Biochemist: The target is a YdhG-like domain-containing protein from Bremerella: MGNRRPSGVFSPKDLLADFPLSVRDTAQSLRKLVKEAVPDVREKAYPGWRIIGYRQSFYFAFIQPKADHVRLGFQWGTRLPDEEGLLEGEELSHIRYVPFESALDIPVDSITRLVQYASCHK

The starting nanobody, numbered sequentially like the target, is: QVQLVESGGGSVQAGGSLRLSCAASGNIDSIDTFGWFRQAPGKEREGVAALLRELLLTYYADSVKGRFTVSLDNAKNTVYLQMNSLKPEDTALYYCAAARDGGANSKFLRSGYGYWGQGTQVTVSA

This is the structural model for those sequences.
């Protein structure tokens, strides 16, 4: 499957290398979207958790690749305006997410607005 | 440089509850993951629950899902394990553990956790 990373720098690209190509492409598109939406965002891979986290003054979002799709999660997702009904995870306390099966499924303008709002609202 | 001190262990009848605490102190700013592990007599130490500190994401062993809850009080730098509906097979020495900066290559991979408490005993009688 993938190569182990026992030490050293571990990047989002290294984490995504263990996933199918379609999942990698979707996750990379979401990474680009988040960084463009929040230009000075800090990005960190958590290899044991298999997520990529996003922070400004607080952690507000994460990308979670799965075997056949990618979730874009929002730490304080219950507080997001969801006029289009994109958010899932009603069983979760504070986190909400949007699942994507491919990069082509990403409604870029809508997701950009969610990301920008999440970065400023705890 | 990081100290973890567990407390709250004890004896309880099956069906009962206990709450374990783990007070973290020292140079903890780069700790990103707290974990709870347990070791029953004659068995390997196994992961029970983990918490990713800054995102408050949690992960549970299948054997404890729905019964155990891990949480964090940032003001006190204290991690909790609420254990409900306890069973005799939950009897074990419970350890708090911590990992820095993505060092936990797996939520329950022991080698990813660089700091460990002394353990607190939980005994569940039938």
């Amino acid at each position: 499957m993938g190569n182990r990373r026992p030490s050293g720098v571990f990047s989002p690209k290294d984490l995504l290398a263990d996933f199918p190509l379609s999942v990698r492409d979707t996750a990379q598109s979401l990474r680009k979207l988040v960084k463009e939406a929040v230009p000075d965002v800090r990005e960190k891979a958590y290899p044991g958790w298999r997520i990529i986290g996003y922070r400004q003054s607080f952690y507000f979002a994460f990308i979670q690749p799965k075997a056949d799709h990618v979730r874009l999660g929002f730490q304080w997702g219950t507080r997001l305006p969801d006029e289009e009904g994109l958010l899932e995870g009603e069983e979760l306390s504070h986190i909400r997410y949007v699942p994507f099966e491919s990069a082509l499924d990403i409604p870029v303008d809508s997701i950009t607005r969610l990301v920008q709002y999440a970065s400023c609202h705890k | 440089q990081v100290q973890l001190v567990e407390s709250g262990g004890g004896s309880v009848q099956a069906g009962g509850s206990l709450r374990l605490s783990c007070a973290a102190s020292g140079n903890i700013d780069s700790i990103d993951t707290f974990g709870w592990f347990r070791q029953a007599p004659g068995k390997e130490r196994e992961g029970v629950a983990a918490l990713l500190r800054e995102l408050l994401l949690t992960y549970y062993a299948d054997s404890v899902k729905g019964r155990f809850t891990v949480s964090l009080d940032n003001a006190k730098n204290t991690v909790y394990l609420q254990m409900n509906s306890l069973k005799p097979e939950d009897t074990a020495l419970y350890y708090c553990a911590a990992a820095r900066d993505g060092g936990a290559n797996s939520k329950f991979l022991r080698s990813g956790y660089g700091y460990w408490g002394q353990g607190t005993q939980v005994t569940v009688s039938a």

Structural biologist: Every verdict on binding here comes from scoring a predicted interface, so structures and outcomes alike are computed, not measured.

Biochemist: The first candidate carries L52N and L55F in CDR2. What do those leucines touch?

Structural biologist: L52 rests on target Y46, W49 and I51, and L55 on target Y46, Y59 and F62. The pair is predicted to be neutral, so the start remains the working design. F55 spreads further, reaching target I51, G53 and A61, while N52 keeps only W49. A gain and a loss may cancel.

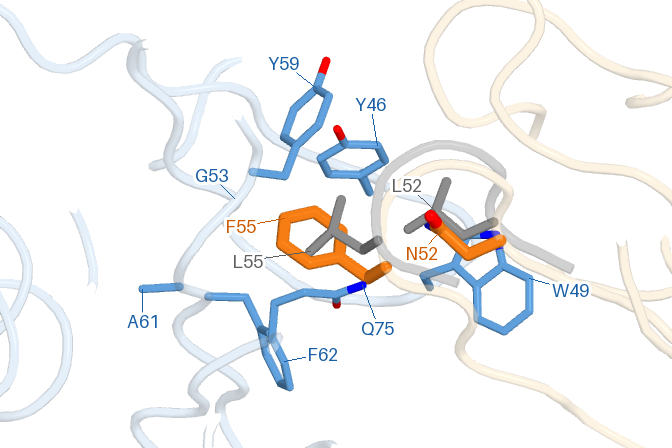
L55F and L52N near target Y46, W49, Y59 and F62, with old side chains gray, new ones orange and target residues blue. Only one of the repeated predictions is pictured each time, with dashes for its possible hydrogen bonds; the description keeps to bonds found in a majority of the models.

Biochemist: What about L56F with Y59Q?

Structural biologist: L56 grazes target Q75, and the binder's Y59 lies against target W49. The score is essentially unchanged, and neither mutation is kept. F56 stays peripheral and Q59 only brushes W49, suggesting that this tyrosine's packing is dispensable.

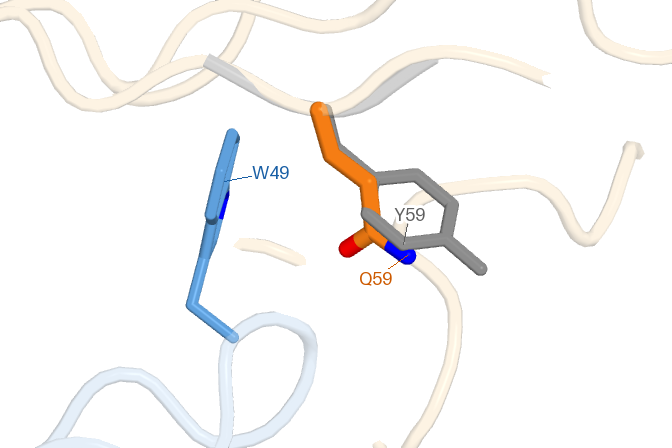
Binder Y59Q beside target W49.

Biochemist: And L51S with L52K?

Structural biologist: L51 hardly meets target W49, whereas L52 sits among target Y46, W49 and I51. This candidate is far inferior by the score, and its position on the target is too uncertain to read. Burying a lysine's charge in that hydrophobic patch could be costly, though the serine may also unsettle the loop.

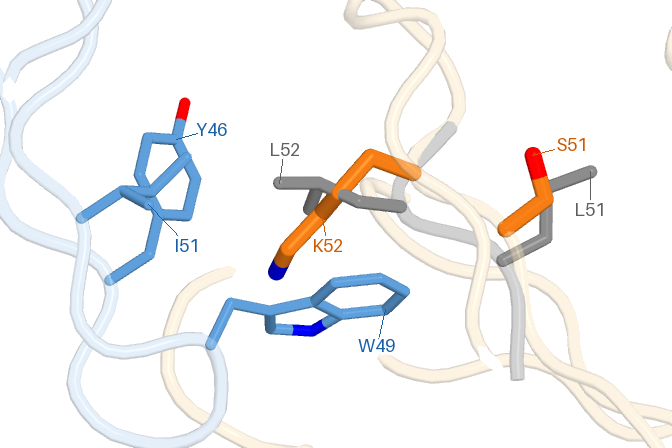
L52K and L51S with target Y46, W49 and I51.

Biochemist: How do L55I and D101N fare?

Structural biologist: L55 contacts target Y46, Y59 and F62, and D101 in CDR3 forms a salt bridge with target K44. The result is about level, so the working design stays. I55 loses F62 and N101 has no lasting contact, so neither that packing nor the bridge seems essential here.

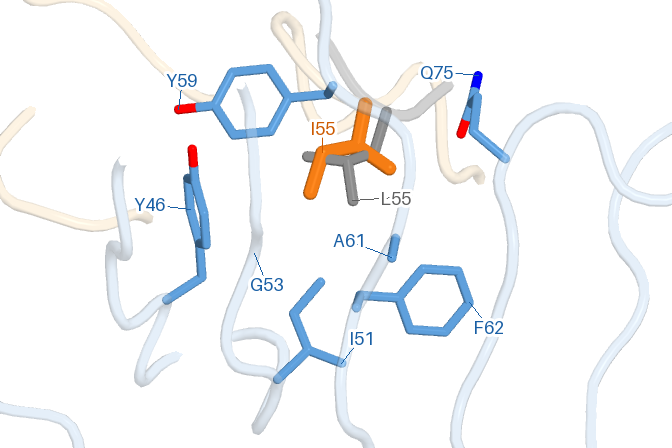
L55I among target Y46, Y59, F62 and Q75.

Biochemist: Next is T33I with E54Y.

Structural biologist: T33 in CDR1 packs against and hydrogen-bonds to target W49, and E54 does the same with target Y59. Replacing both is predicted to be deleterious, and no reliable binding mode emerges. Isoleucine lacks threonine's hydroxyl and tyrosine lacks glutamate's charge; either loss might matter.

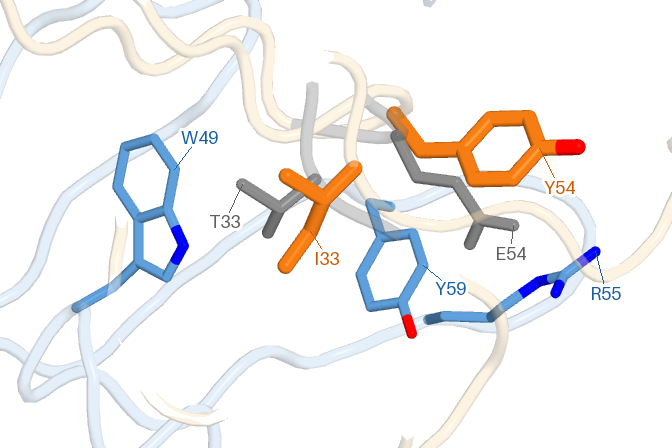
E54Y and T33I with target W49, R55 and Y59.

Biochemist: What happens with L52P and T58Y?

Structural biologist: L52 covers target Y46, W49 and I51, while T58 just skims W49. The candidate is inferior by the score. P52 retains only W49, and Y58 finds no steady partner. Binder E54 gains a salt bridge to target R55, but its hydrogen bond to target Y59 goes, as does binder T33's to W49. Proline's constrained backbone may reshape the loop.

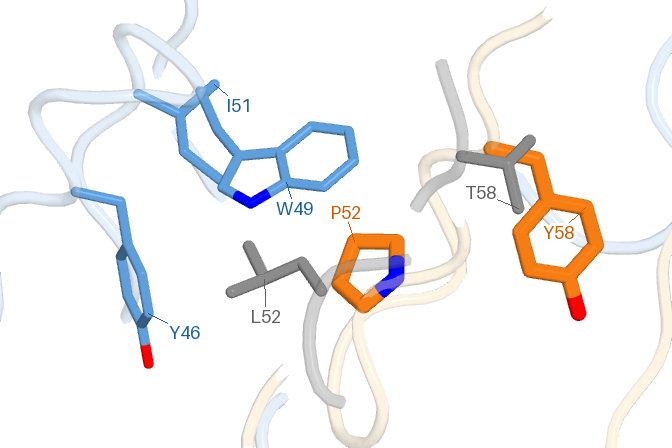
L52P and T58Y near target Y46, W49 and I51.

Biochemist: Suppose L55F comes with N105R.

Structural biologist: L55 lies on target Y46, Y59 and F62, and N105 in CDR3 lightly touches target P6, P47 and G48. This pair is predicted to be beneficial and enters the working design. F55 adds packing with target I51, G53, A61 and Q75, while R105 stays at the margin. Binder E54 gains target Y46, although L57 loses target F62. The ring plausibly covers this aromatic surface more fully, but the arginine could contribute too.

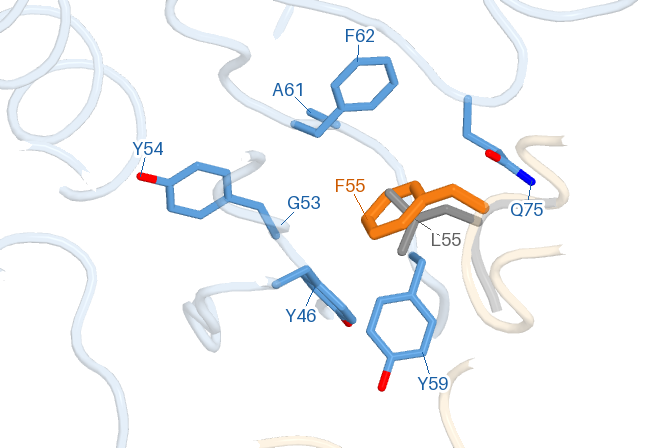
L55F with target Y46, G53, Y59, A61, F62 and Q75.

Biochemist: What does L52F do by itself?

Structural biologist: In the working design, L52 touches target Y46 and W49. The mutation is predicted to be strongly deleterious. F52 adds target I51, but binder E54 and F55 both lose Y46, and E54 loses a salt bridge to target K44. A ring here seems to crowd its neighbours out of their contacts.

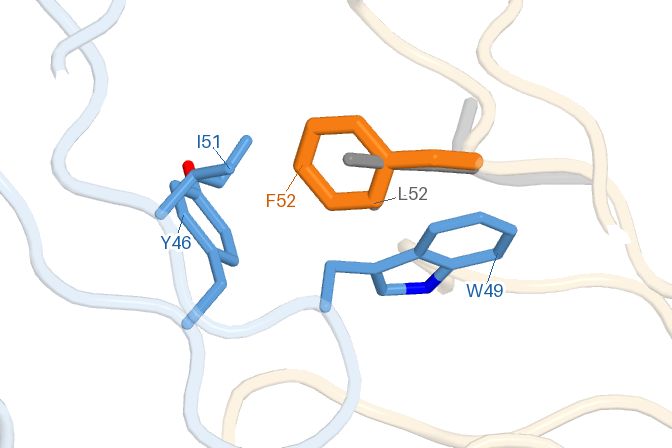
L52F against target Y46, W49 and I51.

Biochemist: And F55L together with L56T?

Structural biologist: F55 spans the patch around target Y46, I51, Y59 and F62, while L56 only brushes target Q75 and W76. By the score, this is inferior. T56 hydrogen-bonds to Q75, but L55 covers less surface, and binder E54 loses target K44 and Y46. The new bond probably cannot repay those losses.

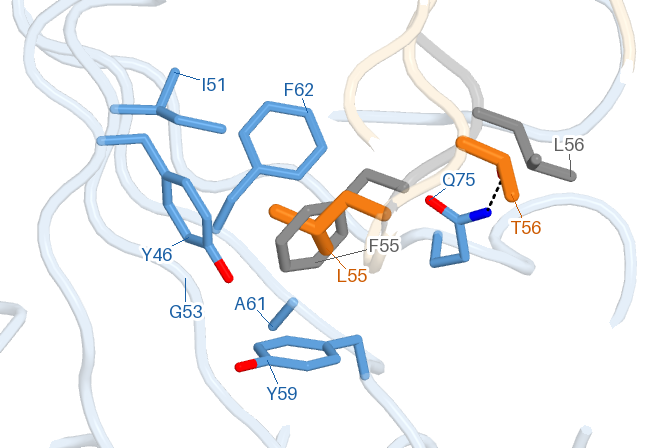
F55L and L56T near target Y46, Y59, F62 and Q75.

Biochemist: How about L57M alone?

Structural biologist: L57 in CDR2 leans on target W49 and I95. Methionine is superior by the score and is carried forward. It keeps both contacts and adds target I51 and F62. Its longer, unbranched, flexible chain likely reaches into a hydrophobic recess that leucine fills less well.

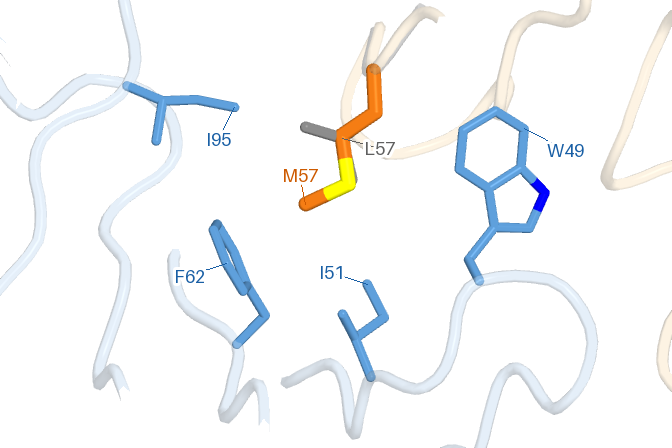
L57M among target W49, I51, F62 and I95.

Biochemist: The next candidate combines L52N and E54D.

Structural biologist: L52 contacts target Y46 and W49; E54 pairs with target K44 and lies against target Y46 and Y59. The combination is predicted to be beneficial and becomes the working design. N52 touches only W49, while D54 keeps the glutamate's contacts and adds hydrogen bonds to both tyrosines. The shorter acid may place its carboxylate better, perhaps helped by asparagine leaving room near Y46.

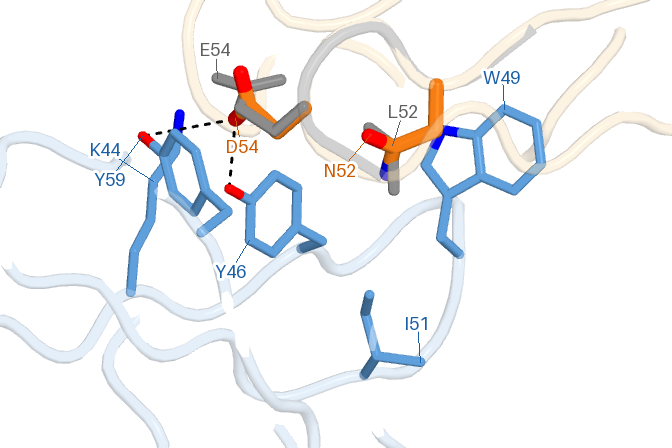
E54D and L52N with target K44, Y46, W49 and Y59.

Biochemist: What of D32E with K107P?

Structural biologist: D32 in CDR1 makes a salt bridge with target K44 and touches target Y46. K107 in CDR3 lies along target W49 and hydrogen-bonds to the backbone of target G48. The pair is inferior by the score. Both new residues keep the packing, but E32 loses the bridge and P107 the hydrogen bond, which proline cannot donate. Either loss could explain the decline.

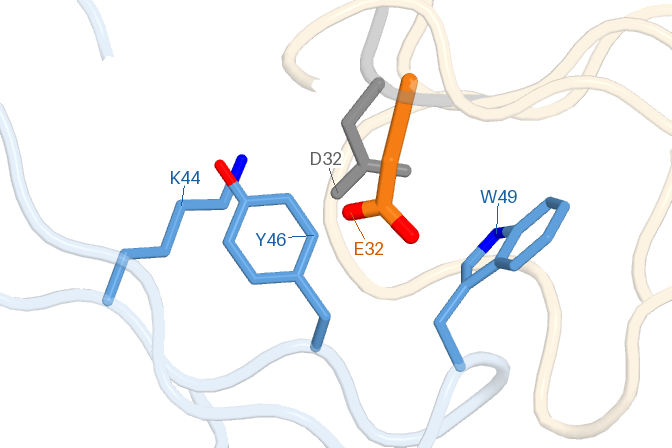
D32E beside target K44, Y46 and W49.

Biochemist: And the single mutation N52Y?

Structural biologist: N52 rests on target W49 alone. Tyrosine is far inferior by the score, and the binder can no longer be placed with confidence. Together with L52F, this suggests that the position has no room for an aromatic ring.

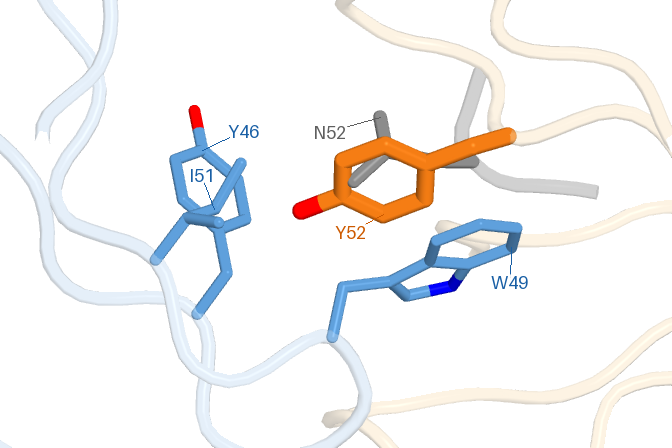
N52Y with target Y46, W49 and I51.

Biochemist: What comes of M57I and D101E?

Structural biologist: M57 touches target W49, I51, F62 and I95, and D101 pairs with target K44. The mutations are predicted to be deleterious together. E101 preserves the salt bridge, whereas I57 loses I51. The shorter, branched isoleucine is the likelier cause, though it is not tried alone.

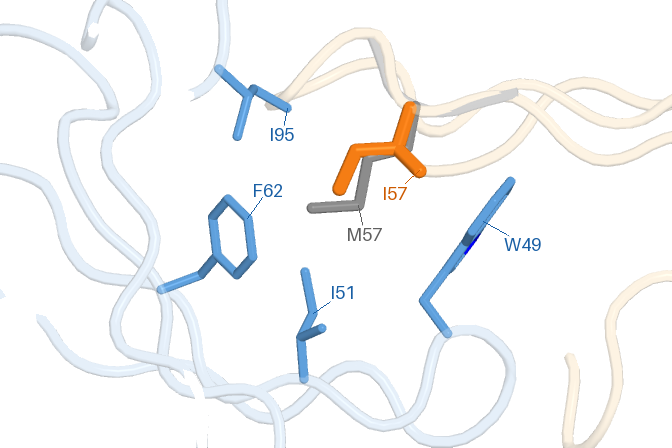
M57I among target W49, I51, F62 and I95.

Biochemist: How does D54S with S106R compare?

Structural biologist: D54 engages target K44, Y46 and Y59, while S106 in CDR3 scarcely reaches target G48. This candidate is predicted to be strongly deleterious, with no dependable model of the complex. Removing the carboxylate probably dismantles that polar network, although a bulky, charged arginine could also interfere.

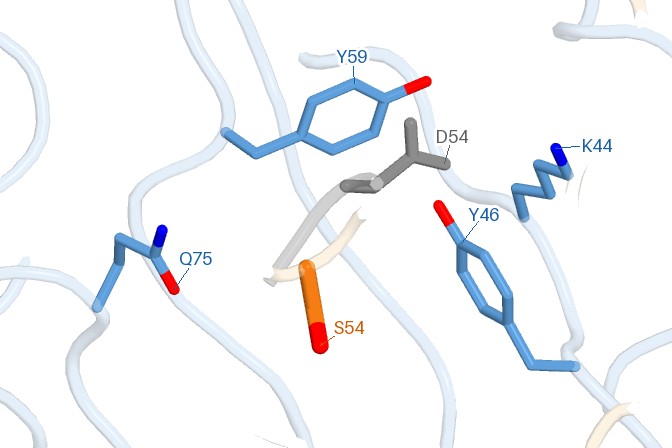
D54S, with the variant laid onto the earlier design's pose, near target K44, Y46, Y59 and Q75.

Biochemist: What about M57F and D101T?

Structural biologist: M57 sits among target W49, I51, F62 and I95, and D101 bridges to target K44. The score marks this pair as inferior. F57 reaches the same residues and T101 hydrogen-bonds to K44, but that lysine loses its salt bridges to both binder 101 and D32. Lost charge pairing or a poorer fit of the rigid ring may be responsible.

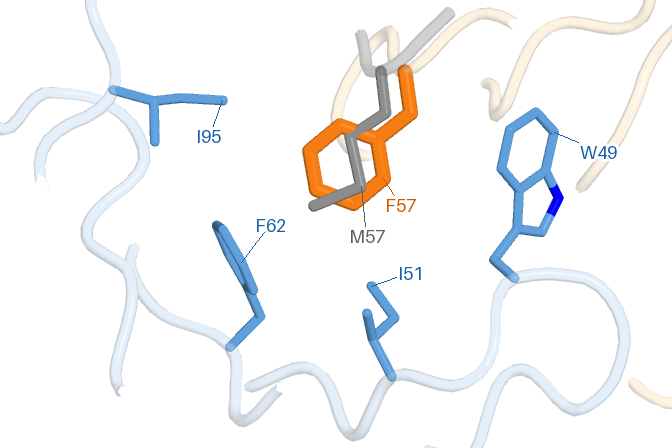
M57F with target W49, I51, F62 and I95.

Biochemist: Suppose N52L and F55L restore the original leucines.

Structural biologist: N52 touches target W49, and F55 covers its broad patch with a backbone hydrogen bond to target H94. The reversion is predicted to be deleterious. L52 regains target Y46, but L55 holds only target Y59 and Q75, and binder D32 loses its bridge to target K44. This again fits a preference for phenylalanine at 55.

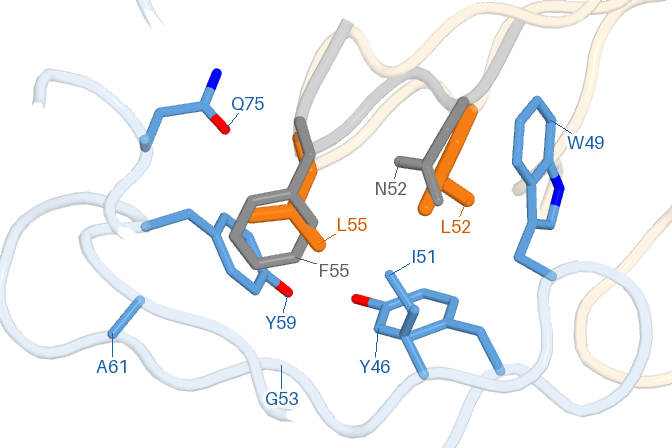
F55L and N52L near target Y46, W49, Y59 and Q75.

Biochemist: And G103F with A104L in CDR3?

Structural biologist: G103 has no stable contact, and A104 shares a backbone hydrogen bond with target G48. The candidate is superior by the score, and both mutations are kept. F103 still has no steady partner, and L104 makes the same bond. Binder N52 gains target Y46, while D32 loses its bridge to target K44. These contacts do not explain the improvement.

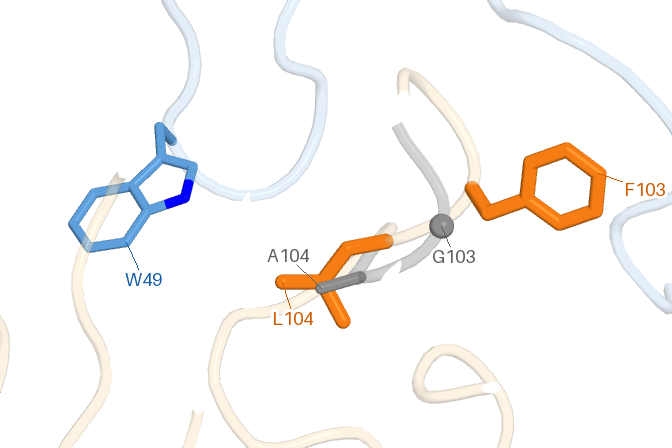
A104L and G103F with target W49.

Biochemist: Which design is best overall?

Structural biologist: That one, carrying L52N, E54D, L55F, L57M, G103F, A104L and N105R. It is far superior to the start by the score, and its interface is confidently predicted: QVQLVESGGGSVQAGGSLRLSCAASGNIDSIDTFGWFRQAPGKEREGVAALNRDFLMTYYADSVKGRFTVSLDNAKNTVYLQMNSLKPEDTALYYCAAARDGFLRSKFLRSGYGYWGQGTQVTVSA

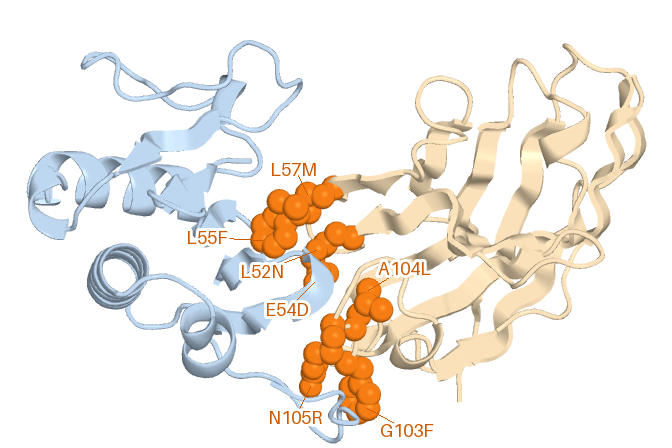
The whole final complex, with the target pale blue, the binder pale orange and side chains that differ from the start as orange spheres.

Biochemist: So what does this target want from a binder?

Structural biologist: The predictions favor a CDR2 fitted to the hydrophobic face formed by target Y46, W49, I51, Y59 and F62. That means flexible methionine at binder 57, phenylalanine at 55, and a short acid at 54 to meet target K44 and both tyrosines. Only the methionine's benefit is isolated; the others come from paired mutations. Binder 52 suits a modest side chain, asparagine or leucine.

Around that core, the favored design holds target W49 with T33 and K107, bonds to target G48 through K107 and the backbone of 104, and pairs D101 with target K44, though that bridge seems dispensable in the starting design. The predictions most clearly disfavor aromatic rings at binder 52. With less certainty, because the mutations come in pairs, they also disfavor lysine or proline there, losing the acid at 54, isoleucine or phenylalanine at 57, and removing the hydrogen-bonding side chains at 33 and 107.